Mutations in a nanobody designed against a Sphingopyxis toxin

The target is a toxin from Sphingopyxis, possibly a single domain of it: MAVRPEAEADIEDVADYTIEQWGAEQARHYVSDLRKAIEGLATNGLRHREEADVFPGLRRARSGHHLIFYLIDDERVDVLRLLHERRDAMRHLKG

The starting nanobody, numbered sequentially rather than by an antibody scheme, is: QVQLQESGGGLVQAGGSLRLSCAASGNTRYNSYTGWYRQAPGKEREFVAAIIGENLTVYADSVKGRFTISRDNAKNTVYLQMNSLKPEDTAVYYCASVFLGYWGQGTQVTVSS

This is the structural model for those sequences.
């Protein structure tokens, strides 16, 4: 399991936004659920939808209102980014 | 915010080579995932190649073995080396910050037979 620096920054941004909107306790629960979903990818990561239109091998999983973008091979998960579902810029890649 | 500028397009004969550049400016620390996409007249935009993080590269099947994506971090520039070009590679080539939705304006590549 590896969480790339960009994804770590995304998690921090989610935490900050969630604290501002809902307060620290709700943010803690929300971020805890995100981290559990990330950890679970080591077990269930091959079952999530592939986003081949963005690039081959890319997958996404949902936790709350956020999408976790990652790659997975044999024994290793690479978490690339987390995006809010409404800021899914990859929809624009399809033309 | 990130700004992307493509360069290096042009007219080339089949079998020839071109190198495209995608220069990034602005807050590039969050935009390490750069991809190349292309759109030919009358077709949907399609994936060509991406460089992910420091050294992971991904290619569309149609360009594997002919195209190489690379990065020069000192220049904040991503390159697409295109070899053994074919007429079907004719398109406008766009670079993109893959997850953040920033796009360059495109550079025309025309491959004549």
């Amino acid at each position: 399991m590896a969480v790339r620096p960009e994804a770590e920054a995304d998690i921090e941004d989610v935490a900050d936004y969630t604290i501002e909107q809902w307060g620290a306790e709700q943010a803690r629960h929300y971020v805890s659920d995100l981290r559990k979903a990330i950890e679970g990818l080591a077990t269930n990561g091959l079952r999530h939808r592939e986003e081949a239109d963005v690039f081959p091998g890319l997958r996404r999983a949902r936790s709350g209102h956020h999408l976790i973008f990652y790659l997975i091979d044999d024994e290793r998960v690479d978490v690339l980014r987390l995006l809010h579902e409404r800021r899914d810029a990859m929809r624009h890649l399809k033309g | 915010q990130v700004q992307l500028q493509e360069s290096g397009g042009g007219l080339v004969q089949a079998g020839g080579s071109l190198r495209l550049s995608c220069a990034a400016s602005g807050n590039t620390r969050y935009n390490s995932y750069t991809g190349w996409y292309r759109q030919a007249p009358g077709k949907e935009r399609e994936f060509v190649a991406a460089i992910i993080g420091e050294n992971l590269t991904v290619y569309a099947d149609s360009v594997k073995g002919r195209f190489t994506i690379s990065r020069d971090n000192a220049k904040n520039t991503v390159y697409l080396q295109m070899n053994s070009l074919k007429p079907e590679d004719t398109a406008v080539y766009y670079c993109a910050s893959v997850f953040l939705g920033y796009w360059g304006q495109g550079t025309q590549v025309t491959v004549s037979s």

None of these binders has been made or assayed, so all structures and binding effects are predictions.

The first variant is I52W+F99I. In the starting binder, Ile52 of CDR2 rests on the target's Phe55 and Leu80, while Phe99 of CDR3 lies among target residues Phe55, Leu58, Phe69, Leu80, Arg81 and Met90. The variant is predicted to bind more weakly and has no reliable pose. Tryptophan may crowd its site, or isoleucine may underfill the largely hydrophobic pocket.

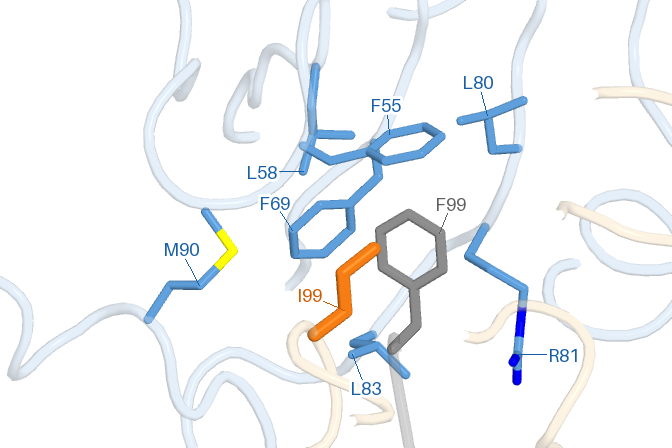
F99I is shown near target Phe55, Leu58, Phe69 and Met90, with the old side chain gray, the new one orange and target residues blue. These views use one predicted model apiece and draw its polar contacts as dashes; some don't hold up in repeat predictions, and the text doesn't count them.

R29H+I52W pairs the same replacement of Ile52 with a change to Arg29 in CDR1, which only grazes the target's Glu6. It ranks lower than the start, again without a trustworthy pose. Suspicion falls on the shared tryptophan.

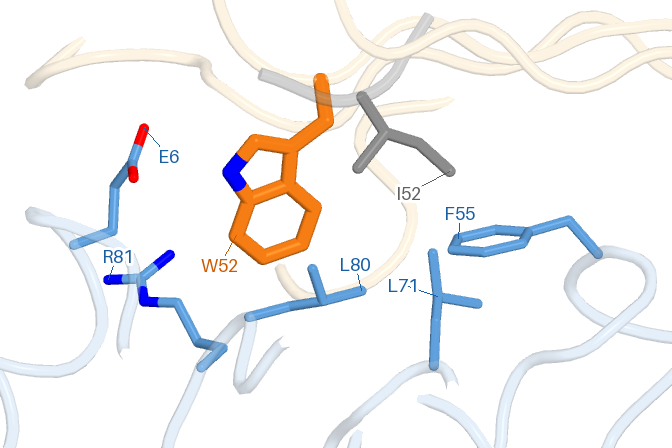
I52W is shown with target Phe55, Leu71 and Leu80.

Y33I+L56P alters Tyr33 in CDR1, which packs against target Glu6, Leu80 and Arg81 and hydrogen-bonds to the Leu80 backbone, and Leu56 in CDR2, which brushes target Arg4 and Leu71. Predicted binding is essentially unchanged. Ile33 keeps only the packing on Leu80, and Pro56 skims Arg4. A new hydrogen bond from the binder's Ile52 backbone to Arg4 may offset the losses.

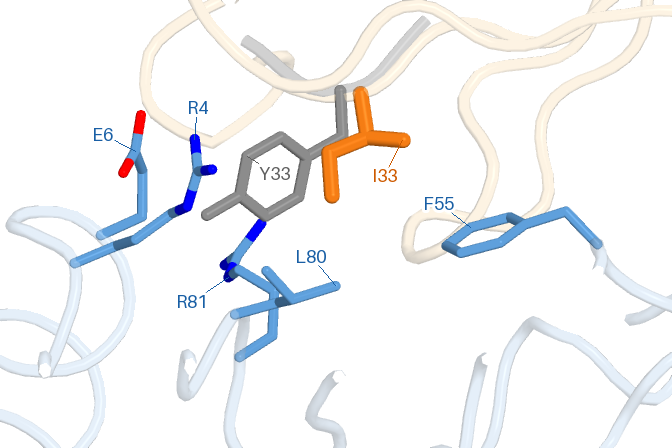
Y33I is shown with target Glu6, Leu80 and Arg81.

F99Y+G101I adds a hydroxyl to the ring in the pocket and enlarges Gly101, a CDR3 residue just within reach of the target's Ala89. The variant is expected to be a much weaker binder, and its placement is uncertain. Burying a polar group could be costly, as could stiffening the loop.

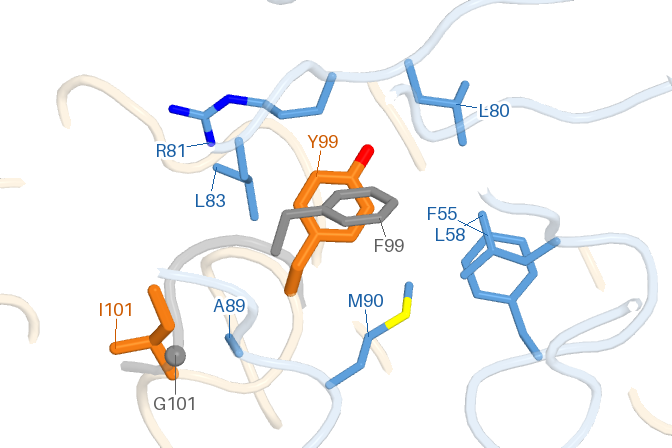
F99Y and G101I are shown with target Leu58, Leu80, Ala89 and Met90.

I52W+L100F combines tryptophan at the Ile52 site with a change to Leu100 in CDR3, which lightly touches target Arg81 and Ala89. Weaker binding is predicted, with no dependable pose. Three different pairings now give this result, suggesting that the indole fits poorly at position 52.

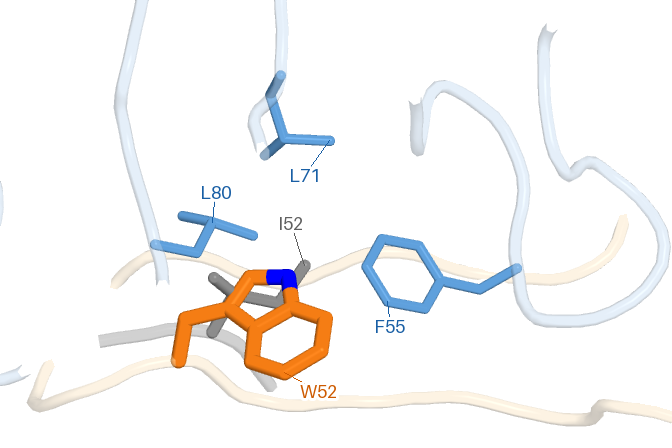
I52W is shown beside target Phe55, Leu71 and Leu80.

Y30A+I52F trims Tyr30 in CDR1, which rests on the target's Ala9, and puts a single ring in place of Ile52. It ranks level with the start. Ala30 makes no lasting contact. Phe52 packs on target Phe55 but not Leu80, and its backbone hydrogen-bonds to target Arg4, against which the binder's Leu56 now settles. The site apparently tolerates a ring smaller than tryptophan's.

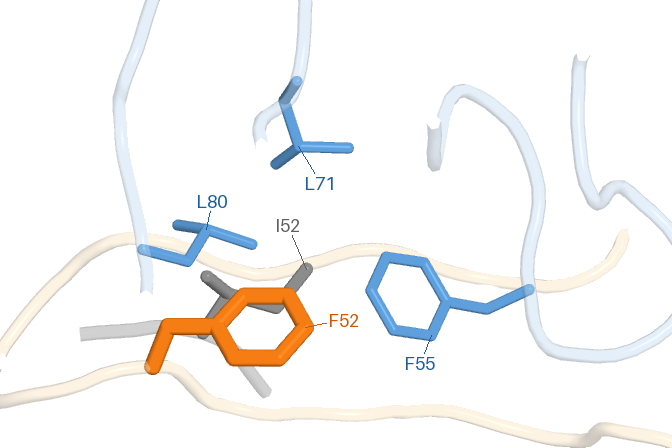
I52F is shown with target Phe55, Leu71 and Leu80.

L56R+L100Q replaces two peripheral leucines, Leu56 near target Arg4 and Leu71, and Leu100 near target Arg81 and Ala89. This variant is predicted to bind more tightly and becomes the current lead. Arg56 lies along Leu71 and forms salt bridges with the target's Asp73 and Asp78, while Gln100 remains marginal. The arginine is the likelier contributor, since its aliphatic stem and charged tip both find partners, but it is not tested alone.

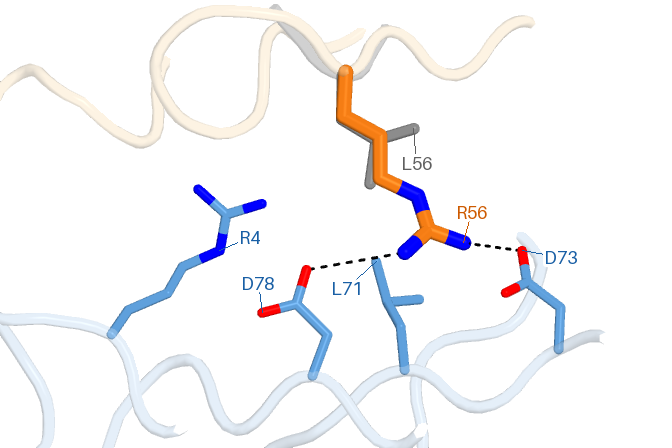
L56R is shown with target Leu71, Asp73 and Asp78.

Y30L+G53S changes Tyr30, which has no persistent contact in the current lead, and Gly53 in CDR2, which grazes the target's Arg4. The variant ranks lower. Neither new residue adds a contact, and the binder's Tyr33 loses its packing on target Arg4 and Glu6 and its hydrogen bond to Glu6. A side chain at position 53 may disturb the neighbouring loops.

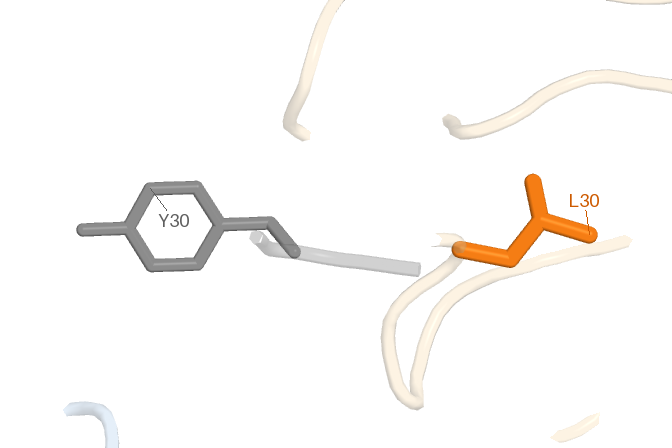
Y30L is shown with the old binder laid onto the new pose and no target residue close enough to draw.

N55D+V58I modifies CDR2 at Asn55, which has no stable partner, and Val58, which sits on the target's Pro56. The result is expected to be a stronger binder and takes over as the current lead. Asp55 forms a salt bridge with target Arg4, Ile58 spans target Phe55, Pro56 and Leu71, and the binder's Tyr30 gains a hydrogen bond to target Asp10. Charge pairing and fuller hydrophobic packing may both contribute.

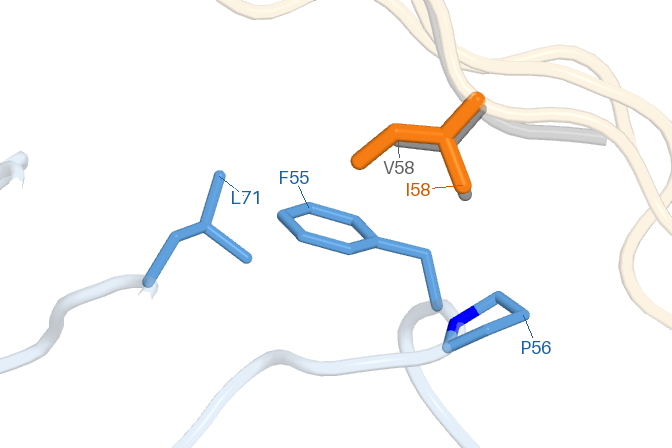
V58I is shown with target Phe55, Pro56 and Leu71.

Y33F+I58W enlarges that isoleucine and removes the hydroxyl of Tyr33, which in the current lead packs on target Arg4, Glu6, Leu80 and Arg81 and hydrogen-bonds to Glu6 and the Leu80 backbone. Predicted binding is far weaker. Phe33 touches only target Phe55 and Leu80, and Trp58 keeps Phe55 and Leu71 but leaves Pro56. The binder's Tyr30 also loses target Asp10, and its Phe99 loses target Leu58. Such scattered losses suggest that the binder has shifted, perhaps to accommodate the indole.

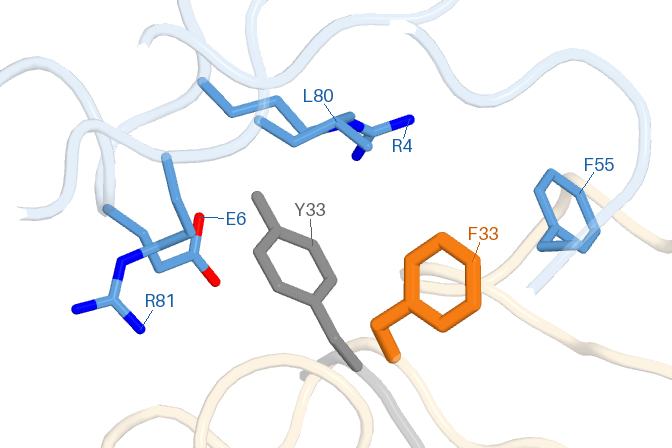
Y33F is shown with target Arg4, Glu6, Phe55, Leu80 and Arg81.

Y30G+V98I removes the side chain of Tyr30, now packed on target Glu6 and Arg81 and bonded to Asp10, and extends Val98 in CDR3, which contacts target Phe55 and Leu93. The ranking hardly moves. Gly30 merely brushes Arg81, while Ile98 additionally reaches target Met90. The effects may cancel, or both may be small.

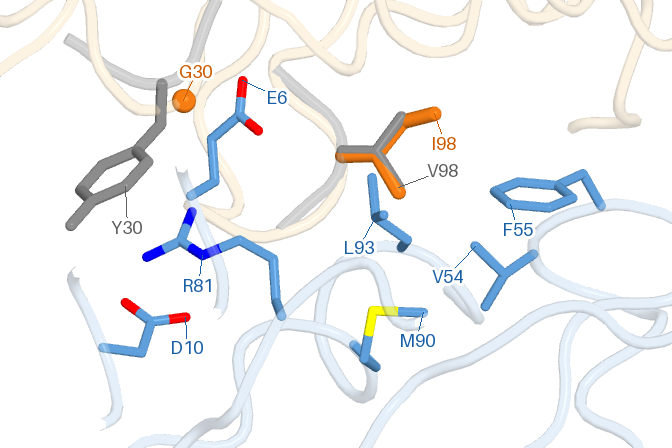
V98I and Y30G are shown with target Asp10, Phe55, Arg81, Met90 and Leu93.

Y30E+S32W replaces the same tyrosine along with Ser32 in CDR1, a hydrogen-bond partner of the target's Glu6. The variant is predicted to bind more weakly. Glu30 finds no steady partner, and Trp32 leans on Glu6 without the hydrogen bond. Losing that bond may matter, as may bringing a carboxylate near the target's acidic Glu6, Asp10 and Asp13.

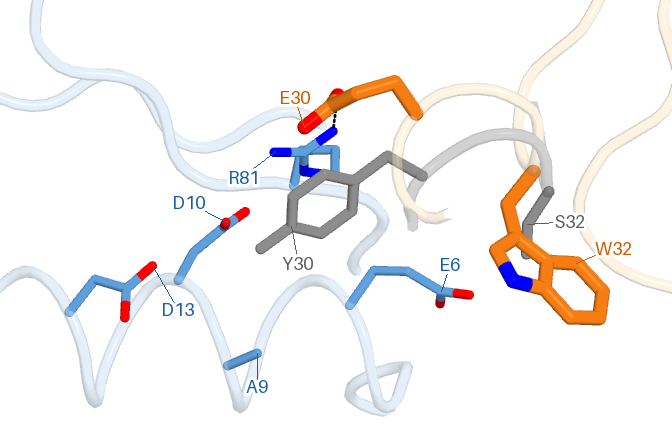
Y30E and S32W are shown with target Glu6, Asp10 and Asp13.

Y33F+A96F again strips the hydroxyl from Tyr33, between target Glu6 and Leu80, and enlarges Ala96 in CDR3, which just reaches target Leu93. It ranks below the current lead. Phe33 retains the tyrosine's packing but neither hydrogen bond. Phe96 and the binder's Tyr37 pack on Leu93, and its Val98 reaches target Met90. The added packing may not repay the lost polar contacts, although the earlier Ile33 variant shows that other backgrounds can do without the tyrosine.

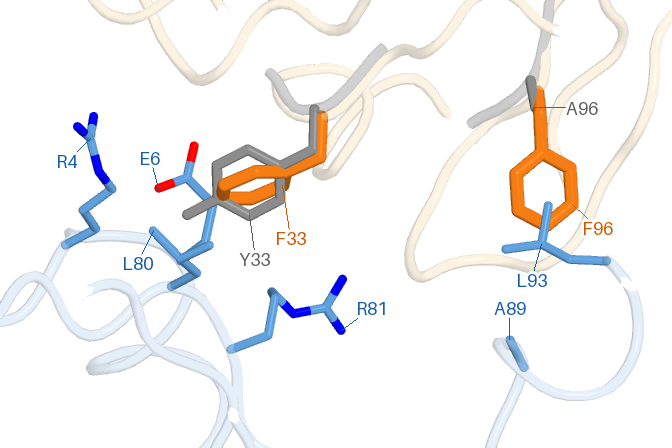
Y33F and A96F are shown with target Glu6, Leu80, Arg81 and Leu93.

S32D+F99L changes Ser32, bonded to target Glu6, and Phe99, here surrounded by target Leu58, Phe69, Leu80, Arg81 and Met90. A much weaker binder is expected. Asp32 scarcely meets Glu6, Leu99 no longer reaches Leu58 or Met90, and the bond from binder Tyr30 to target Asp10 disappears. Repulsion between carboxylates and an underfilled pocket are both plausible causes.

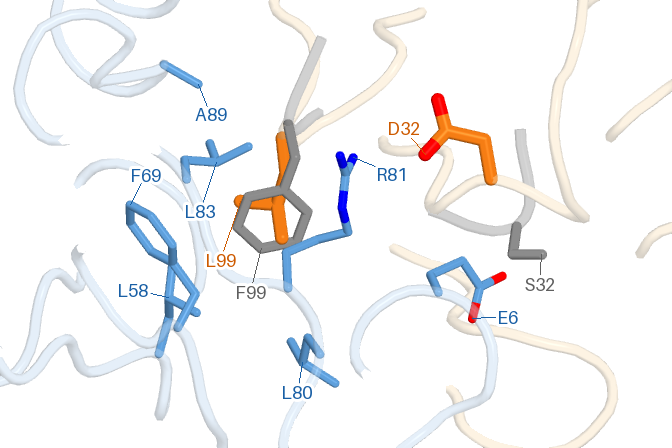
F99L and S32D are shown with target Glu6, Leu58, Phe69 and Leu80.

Y30Q+N31D alters Tyr30, with its contacts to target Glu6, Asp10 and Arg81, and the adjacent Asn31, which has no lasting contact. Tighter binding is predicted, and this variant becomes the current lead. Gln30 is unengaged, but Asp31 packs on Glu6 and forms a salt bridge with Arg81. The binder's Ser32 adds a backbone hydrogen bond to Glu6 and its Tyr37 packs on target Leu93, while its Arg29 loses a salt bridge with target Asp13. An acid seems useful in this loop where it can reach Arg81, though the two mutations are not separated.

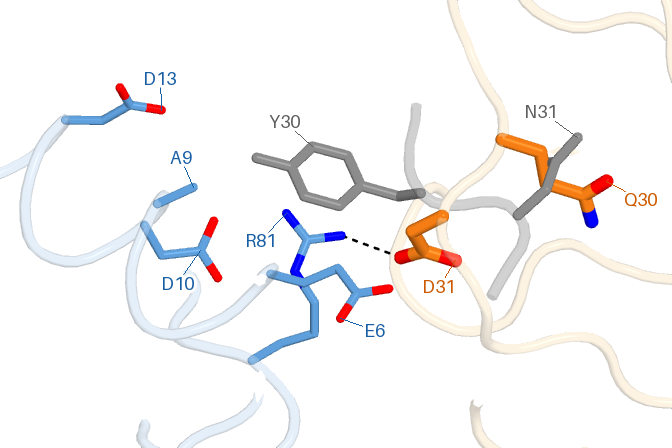
Y30Q and N31D are shown with target Glu6, Asp10, Asp13 and Arg81.

T28I+V98I changes Thr28 in CDR1, which makes no steady contact, and Val98, on target Phe55 and Leu93. It ranks about the same as the current lead. Ile28 stays unengaged, Ile98 keeps the valine's partners, and the binder's Asp31 stops packing on target Glu6. The extra carbon at position 98 again brings no evident benefit.

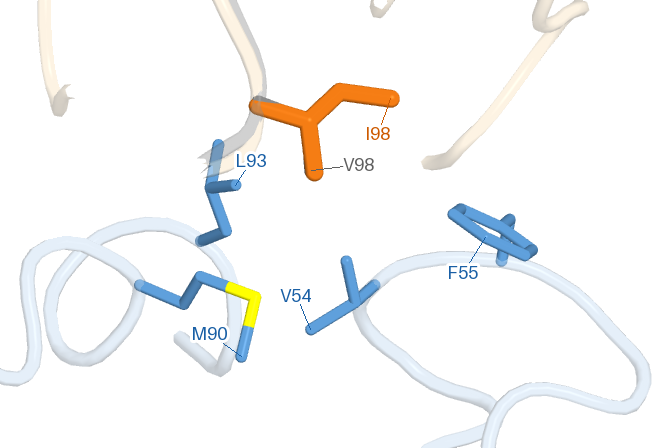
V98I is shown with target Phe55, Met90 and Leu93.

Y33F+F99G removes the Tyr33 hydroxyl near target Glu6 and Leu80 and the whole Phe99 side chain from its pocket. The variant is predicted to bind far more weakly. Phe33 contacts only target Phe55 and Leu80, and Gly99 offers just a backbone hydrogen bond to target Arg81. The binder's Trp103 gains a bond to the target's His92 backbone, but its Asp31 loses Glu6 and Arg81, and its Tyr37 loses target Leu93. Emptying the pocket probably unsettles the wider interface.

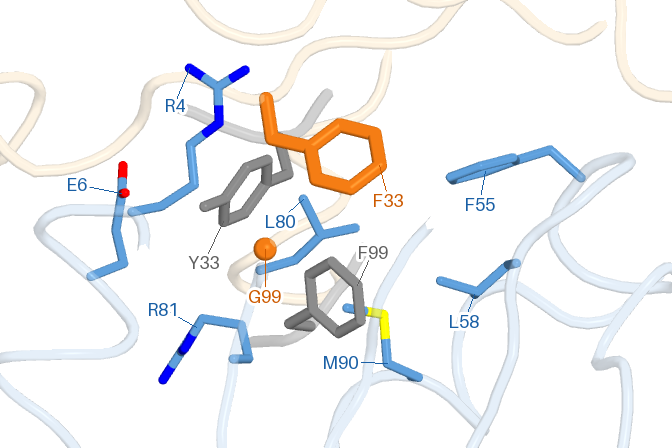
Y33F and F99G are shown with target Glu6, Leu58, Leu80, Arg81 and Met90.

I58R+F99P replaces Ile58, on target Phe55, Pro56 and Leu71, together with the pocket-filling Phe99. It ranks far lower. Arg58 packs on Phe55 and Pro56, bonds to the Pro56 backbone and forms a salt bridge with target Asp73, while Pro99 touches only target Phe69 and Leu83. The binder's Ala50 and Ile52 pick up Phe55 and Leu71 respectively, but its Asp31 loses target Glu6 and Arg81, and its Ser32 loses the backbone bond to Glu6. New peripheral contacts apparently cannot make up for the missing ring.

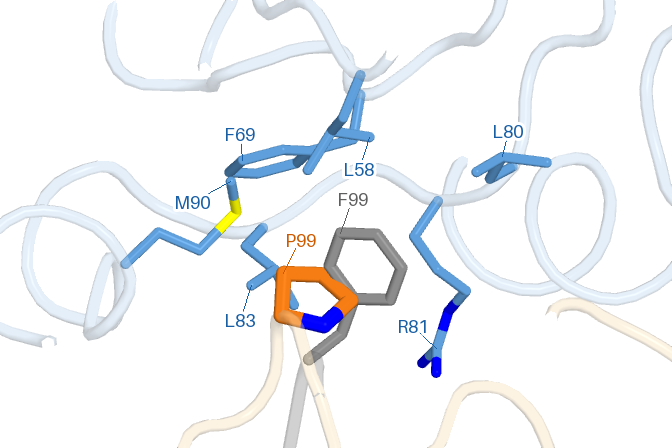
F99P is shown with target Leu58, Phe69, Leu83 and Met90.

The best design overall carries Y30Q+N31D+N55D+L56R+V58I+L100Q. It ranks far above the start and has a confidently predicted interface.

Its sequence is: QVQLQESGGGLVQAGGSLRLSCAASGNTRQDSYTGWYRQAPGKEREFVAAIIGEDRTIYADSVKGRFTISRDNAKNTVYLQMNSLKPEDTAVYYCASVFQGYWGQGTQVTVSS

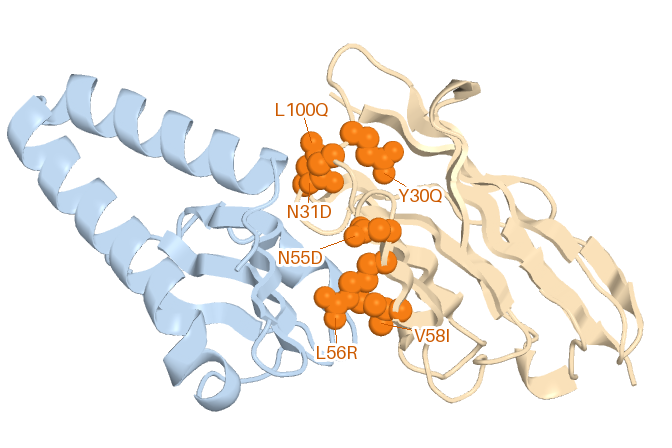
The final complex is shown with the target pale blue, the binder pale orange and the side chains that differ from the start as orange spheres.

Against this target, the predictions favor a hydrophobic centre bordered by matched charges. Binder position 99 calls for phenylalanine in the pocket of target Leu58, Phe69, Leu80, Arg81 and Met90, since every variant replacing it ranks lower, albeit always with a second mutation. Medium-sized hydrophobic side chains at binder positions 52, 58 and 98 cover the target's Phe55 and its neighbours, supported by framework Tyr37, Phe47 and Trp103, which between them contact target Val54, Phe55, Pro56 and Leu93. The binder's Ser32 and Tyr33 supply hydrogen bonds to target Glu6, and the tyrosine also bonds to the Leu80 backbone.

At the border, the favored pairings are binder Asp31 with target Arg81, binder Asp55 with target Arg4, and binder Arg56 with target Asp73 and Asp78. Position 30 appears not to need its tyrosine. With the caveat that no mutation is tested singly, the predictions argue against tryptophan at binder positions 32, 52 or 58, phenylalanine at 33, and acids at 30 or 32, where they would lie near the target's own carboxylates.